The binder covers a patch of a Neisseria adhesin built from strands and their adjoining loops. This surface mixes nonpolar side chains, acidic side chains and glycines whose backbone lies open to contact.

Target sequence: MMKKFLYMFLLFIPLSAYSGTYRVNKTGLLLQTKHLKNGNIQFDIYNSRNSGKNSLVQGVAKLKSGDLEINTDEETGLGYDVDEYIHDKNQCFISIRLDVEKGKKGSLKTSCPKQNELRHLNLPILKIK

Starting minibinder, 85 residues: SAEDELERRFIKVVEEKIEEKRPSFPIDRAGVRRALYNFALSKSKDMVLEFGKEQGGKYTKEGLRALARRMRKRAFALIDEAAAQ

The two are predicted to dock like this:
């Protein structure tokens, strides 16, 4: 009976591929994403250690079209396909790259001079939920 | 079909790369396997993008990605088989 579970799983794309919570490696930051109908993502970057949840930056990041991007997993050295989402507003540049197959990993790049914790990041992210 | 010919050309390139690296497997099996995986991933991407241009816009981004994944499936199996020797 377990063979049939594999077929059914392959026919139904999990909704979790459209949203997630990611830990930004080597930081106390979390990245939450939600897929929008137009292919873009809503995102929220916040500090996990707050007694209440306070966003450092939130907004919409637009799907970058016209290319097939590949990230390298720093622990394994293996490449994986990503979609890249760009937010460039109010002197805060954010690039979110998410694994297209399982949505388990990616990277976060930031250049946001007015936000100390987001001034200059280029770090892996890993899905925790 | 044009997709079958593309895949055949890609697999030939992968097989040639496997033979080039085969003497290195006994020295660093995991490292060689990883390098071959990354070669196949990068090469399939380049080949499907060029194929997409040749096809005059018949393929979406997702279509080209799916084609690249289809091509990789056989290549990864060949690399795994070579690494198991």
């Amino acid at each position: 009976m377990m063979k049939k579970f594999l077929y059914m799983f392959l026919l139904f794309i999990p909704l979790s591929a459209y949203s997630g919570t990611y830990r930004v490696n080597k930081t106390g930051l979390l990245l939450q994403t939600k897929h929008l109908k137009n292919g873009n993502i809503q995102f929220d970057i916040y500090n996990s250690r707050n007694s209440g949840k306070n966003s450092l930056v939130q907004g919409v990041a637009k799907l970058k079209s016209g290319d097939l991007e590949i990230n390298t997993d720093e622990e394994t050295g293996l490449g994986y396909d990503v979609d890249e989402y760009i937010h460039d507003k109010n002197q805060c540049f954010i690039s979110i790259r998410l694994d297209v197959e399982k949505g388990k990993k990616g990277s976060l790049k930031t250049s946001c001079p007015k936000q100390n914790e987001l001034r200059h990041l280029n770090l892996p992210i890993l899905k925790i939920k | 079909s044009a997709e079958d010919e593309l895949e055949r050309r890609f697999i030939k390139v992968v097989e040639e790369k496997i033979e080039e690296k085969r003497p290195s497997f006994p020295i660093d099996r995991a490292g060689v396997r990883r390098a071959l995986y990354n070669f196949a991933l990068s090469k399939s991407k380049d080949m499907v993008l060029e194929f997409g241009k040749e096809q005059g816009g018949k393929y979406t981004k997702e279509g080209l990605r799916a084609l690249a994944r289809r091509m990789r499936k056989r290549a990864f199996a060949l690399i795994d088989e070579a690494a198991a020797q």

All structures and outcomes here are computed predictions; none was measured.

The binder's second helix lies over target residues Leu68, Ile70 and Gly77 to Gly79, while its third faces the target's Asp81, Asp83 and Glu101. Substitutions are always in the binder, and each mutant is compared with the baseline, the best design so far.

## Mutant 1: R72Q

Is binding stronger or weaker with R72Q?

Prediction: Neither; about equal. Binder Arg72 forms a salt bridge with target Asp81, whereas glutamine makes no lasting contact. Binder Lys45 now pairs with Asp81, which may compensate, and binder Arg65 stops resting against target Leu68. The baseline keeps Arg72.

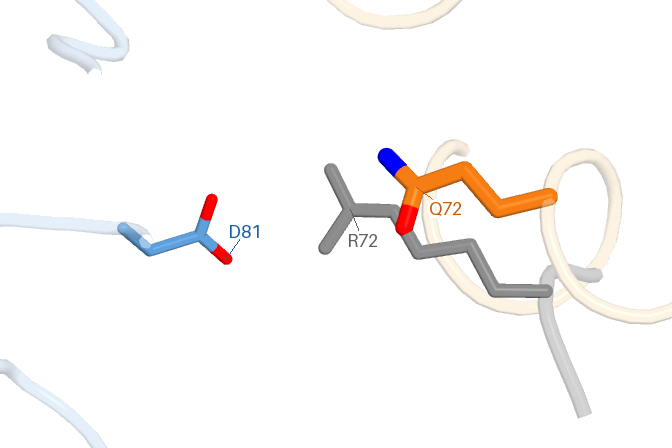
R72Q beside target Asp81, with the old side chain gray, the new one orange and the target residue blue. These views use one predicted model apiece and draw its polar contacts as dashes; the description keeps to bonds found in a majority of the models.

## Mutant 2: L41R+S42D+V48S+L49G

Does L41R+S42D+V48S+L49G reduce binding to the target?

Prediction: Yes, greatly. In the baseline, binder Leu41 rests on target Ile70 and Gly79, and binder Leu49 on target Leu68, while the other two positions only graze the surface. The mutant cannot be placed reliably. Adding charges and stripping nonpolar bulk probably suits this greasy patch poorly, though no single substitution can be blamed. None is kept.

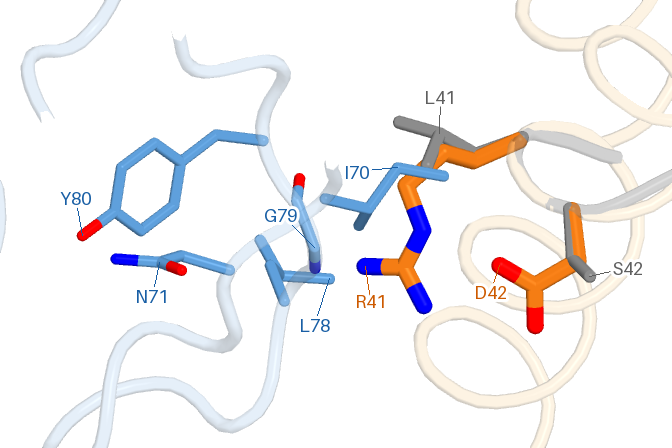
L41R+S42D laid onto the baseline pose, near target Ile70, Leu78 and Gly79.

## Mutant 3: R65V

Up, down, or flat: binding after R65V?

Prediction: Far down. Binder Arg65 lies against target Leu68 and Val100 and forms a salt bridge with target Asp83. Valine is short and uncharged, so it likely cannot do both jobs, and no dependable bound arrangement emerges. Arg65 stays.

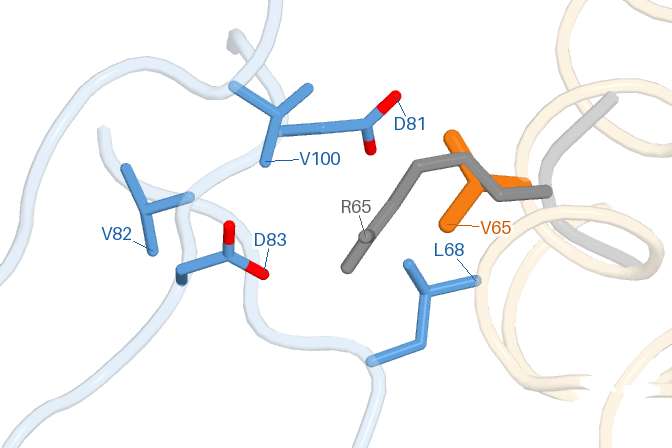
R65V among target Leu68, Asp83 and Val100.

## Mutant 4: S42F

How does S42F alter the way the binder recognises the target?

Prediction: Recognition improves. Binder Ser42 hardly reaches target Ile70, but phenylalanine packs against it. The ring probably buries nonpolar surface that the small, polar serine leaves open. S42F enters the baseline.

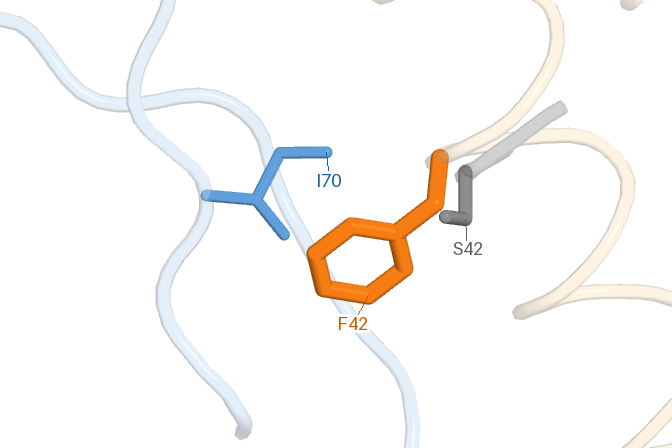
S42F next to target Ile70.

## Mutant 5: R65Y

Pick the word for the R65Y mutant's binding: stronger or weaker?

Prediction: Weaker. Tyrosine keeps the contact with target Leu68 and hydrogen bonds to the backbone of target Val82, but gives up the packing on target Val100 and the salt bridge to target Asp83. A large neutral side chain seems to replace only part of what arginine offers. The baseline is unchanged.

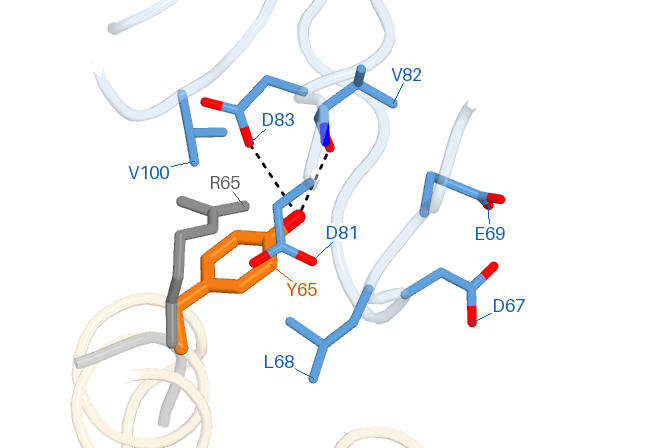
R65Y with target Leu68, Val82, Asp83 and Val100.

## Mutant 6: R34I

Does R34I reduce binding to the target?

Prediction: No, it increases it. Binder Arg34 lies against target Gly77 and Leu78, and isoleucine here touches only Leu78. No new contact explains the gain, although a compact nonpolar side chain may be a better neighbour for leucine than a flexible, charged one. R34I is carried forward.

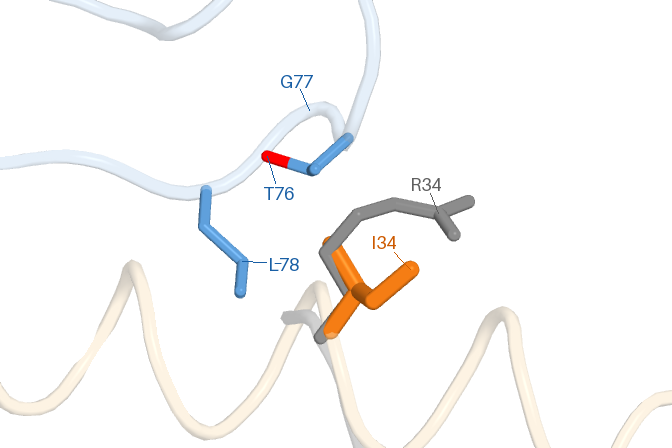
R34I beside target Thr76, Gly77 and Leu78.

## Mutant 7: S1N+I27K+K45R+R69Q

Is binding up, down, or flat after S1N+I27K+K45R+R69Q?

Prediction: Up. Binder Arg45 keeps lysine's contacts with target Leu68 and Ile70 and adds a hydrogen bond to the Leu68 backbone. Binder position 69 trades a salt bridge with target Glu101 for a hydrogen bond to target Asp81, and binder Leu41 gains packing against target Ile70. Binder positions 1 and 27 make no lasting contact before or after, so the other two substitutions are likelier contributors, though neither is isolated. All four join the baseline.

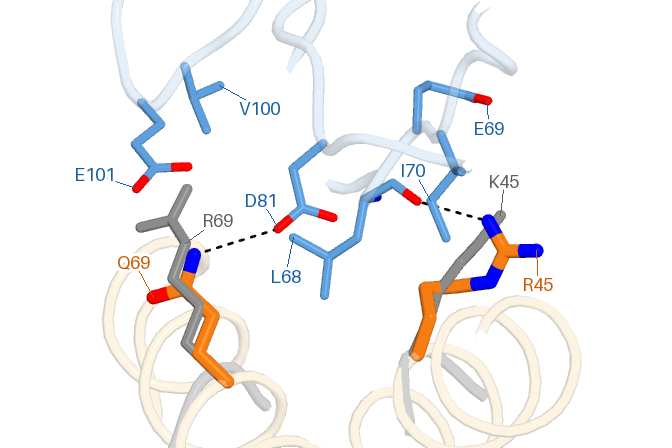
K45R+R69Q with target Leu68, Ile70, Asp81 and Glu101.

## Mutant 8: K27I

How does K27I alter recognition of the target?

Prediction: Recognition is essentially unchanged. Neither lysine nor isoleucine at this site in the binder's first helix engages the target. The reversal suggests that I27K added little to the previous gain. Lys27 remains in the baseline.

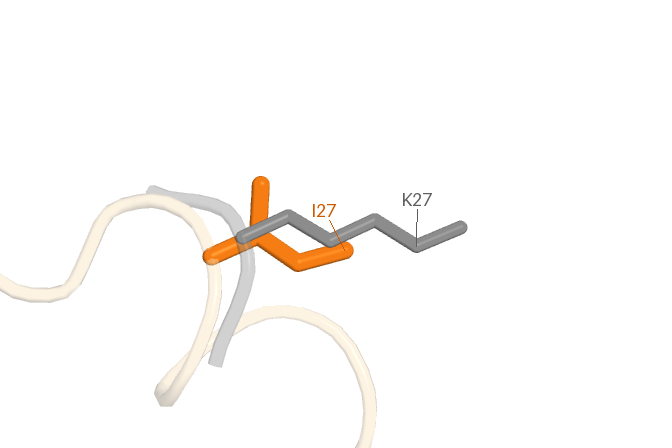
K27I, with no target residue close enough to be drawn.

## Mutant 9: N38L+L41F+R45V+V48L

Does the N38L+L41F+R45V+V48L mutant bind more strongly or more weakly?

Prediction: Much more weakly. Binder Asn38 hydrogen bonds to the target backbone at Gly77 and Gly79, as binder Arg45 does at target Leu68. Leucine and valine side chains cannot make such bonds. Phenylalanine may also crowd the spot where binder Leu41 meets target Ile70 and Gly79, whereas binder Val48 has little contact to lose. With no trustworthy pose for the mutant, these causes remain guesses. The baseline stands.

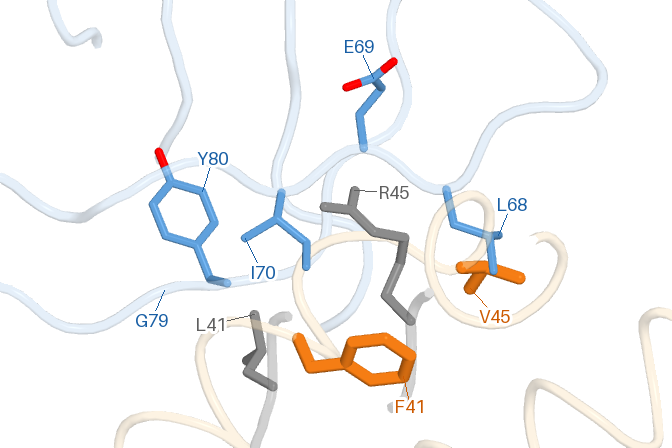
L41F+R45V superimposed on the baseline pose, near target Leu68, Ile70 and Gly79.

## Mutant 10: L41M+R45N

Does L41M+R45N reduce binding to the target?

Prediction: No, it increases it. Binder Met41 keeps the contact with target Ile70 and reaches target Tyr80 in place of Gly79. Binder Asn45 lets go of target Ile70 but still touches target Leu68 and bonds to its backbone. Flexible methionine may fit more snugly, and asparagine may make the same bond with less motion to restrain, but their shares are unknown. Both enter the baseline.

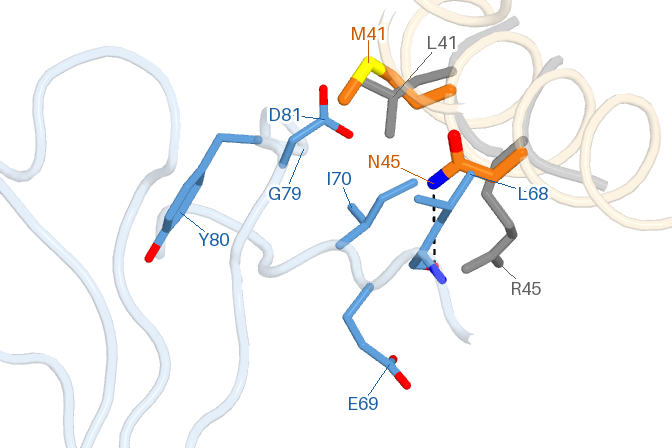
L41M+R45N with target Leu68, Ile70, Gly79 and Tyr80.

## Mutant 11: M41V+R72L

Up, down, or flat: binding after M41V+R72L?

Prediction: Sharply down. The mutant has no convincing docked position. Valine is probably too short to span target Ile70 and Tyr80 as binder Met41 does, and leucine cannot reproduce binder Arg72's salt bridge to target Asp81. Either loss or both could matter, and neither substitution is kept.

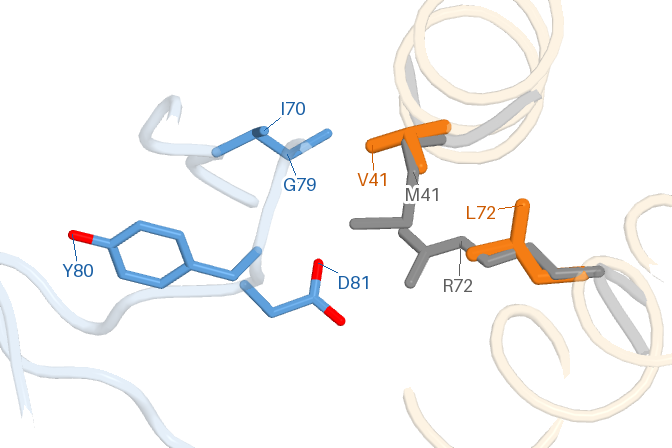
M41V+R72L laid onto the baseline pose, near target Ile70, Tyr80 and Asp81.

## Mutant 12: R65N

How does R65N change the binder's recognition of the target?

Prediction: Recognition worsens greatly. In this baseline, binder Arg65 contacts the target's Leu68 and Val100, bonds to its Val82 backbone and pairs with its Asp83. Asparagine merely brushes target Leu68, Asp81 and Val100, and binder Asn45 also loses its backbone hydrogen bond. Like valine, asparagine lacks both reach and charge, which may be why these two cost more than tyrosine. Arg65 is retained.

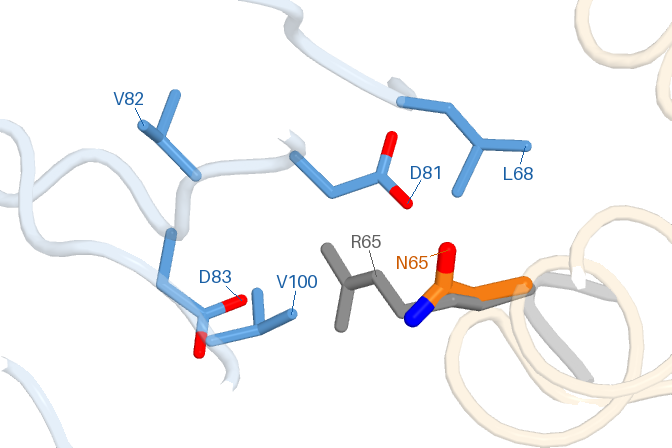
R65N facing target Leu68, Asp81, Val82, Asp83 and Val100.

## Mutant 13: L49R+K61V+E62D+R72M

Which word fits binding with L49R+K61V+E62D+R72M: stronger or weaker?

Prediction: Weaker, by a wide margin. Binder Lys61 bonds to the target backbone at Lys64 and Asp67, pairs with target Asp83 and, with binder Leu49, covers target Leu68. The substitutions remove lysine's amino group, put a charge beside that target leucine and take away the arginine paired with target Asp81. Binder Glu62 has no stable contact to lose. The mutant's placement is uncertain and several losses may add up. The baseline stays.

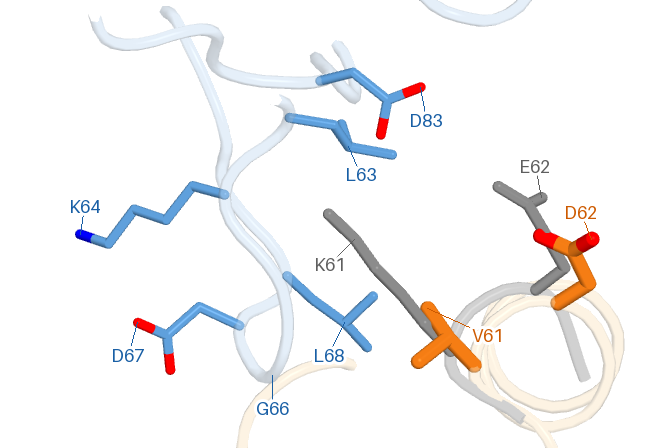
K61V+E62D overlaid on the baseline pose, near target Lys64, Asp67, Leu68 and Asp83.

## Mutant 14: N38L+R72N

Does N38L+R72N reduce binding?

Prediction: Yes, severely. Leucine cannot supply binder Asn38's hydrogen bonds to target Gly77 and Gly79, and asparagine lacks binder Arg72's charge for target Asp81. No reliable complex results. Both mutants containing N38L fare badly, hinting that those bonds matter, but it is never tested alone. The pair is dropped.

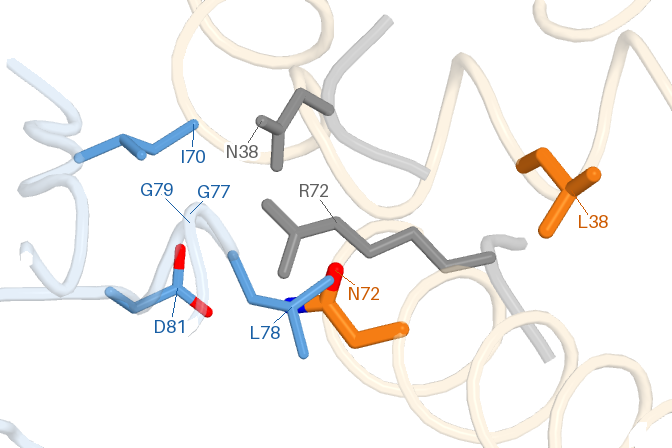
N38L+R72N laid onto the baseline pose, near target Gly77, Gly79 and Asp81.

## Mutant 15: I34Y+R72H

Does binding go up, go down, or stay flat after I34Y+R72H?

Prediction: It goes far down. Binder Ile34 touches target Gly77 and Leu78 in this baseline, and tyrosine keeps only Leu78. Binder His72 scarcely reaches target Asp81, arginine's salt bridge partner. Binder Arg65 picks up that aspartate and binder Met41 gains target Gly79, apparently without making up the difference. The bulky ring, the lost charge or both may be responsible. Neither substitution is kept.

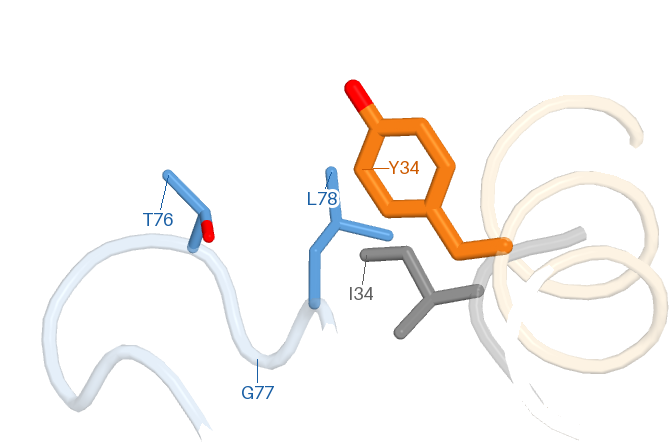
I34Y beside target Thr76, Gly77 and Leu78.

## Mutant 16: Y37K+K61E

How does Y37K+K61E alter recognition?

Prediction: Recognition becomes much worse. Binder Tyr37 rests on target Leu78, and lysine removes that aromatic surface. Glutamate cannot donate binder Lys61's hydrogen bonds to the target backbone, and would probably repel target Asp83. The mutant cannot be positioned with confidence, so both explanations are inferences. The baseline is unchanged.

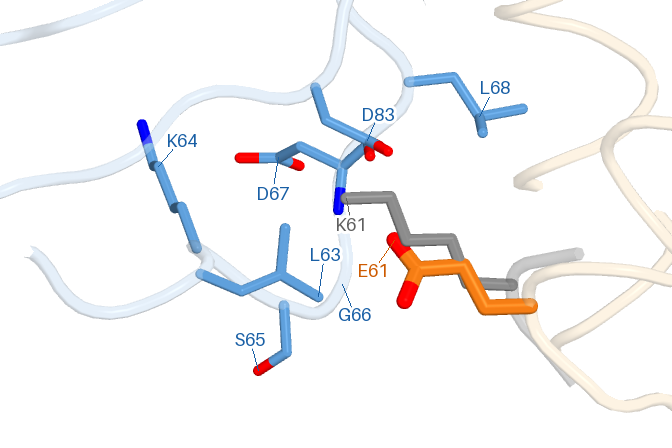
K61E superimposed on the baseline pose, near target Lys64, Asp67 and Asp83.

## What this target wants from a binder

The best design of the series is mutant 10, which differs from the start by S1N+I27K+R34I+L41M+S42F+K45N+R69Q. Its predicted binding is far better than the starting design's, and its interface is modelled with confidence.

Final sequence: NAEDELERRFIKVVEEKIEEKRPSFPKDRAGVRIALYNFAMFKSNDMVLEFGKEQGGKYTKEGLRALAQRMRKRAFALIDEAAAQ

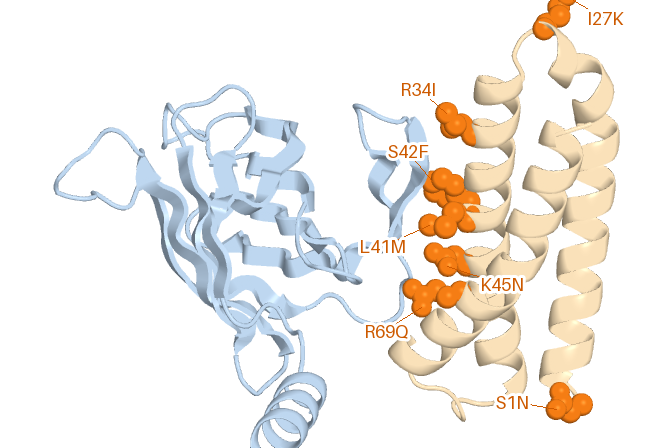
The final complex, with the target pale blue, the binder pale orange and side chains that differ from the start as orange spheres.

Along the binder's second helix, the predictions favor nonpolar cover: Ile34 and Tyr37 on target Leu78, Met41 and Phe42 on target Ile70, and Leu49 on target Leu68. Of these, only Ile34 and Phe42 are supported by single substitutions. Between them, binder positions 38 and 45 appear to need side chains that hydrogen bond to the target backbone, as asparagine does at both.

Along the third helix, the predictions favor long, positive side chains: binder Lys61 and Arg65 at target Asp83, and binder Arg72, joined by the neutral Gln69, at target Asp81. The evidence is clearest for Arg65, where all three replacements lower predicted binding. Arg72 is less certain, since glutamine is tolerated while binder Lys45 can stand in, and its other replacements all come with further substitutions.

The predictions argue against shortening or neutralising binder Arg65. More tentatively, they also disfavor adding charges over target Leu68 and Ile70 at binder positions 41, 42 and 49, placing an acid opposite target Asp83, and swapping backbone-bonding side chains for nonpolar ones.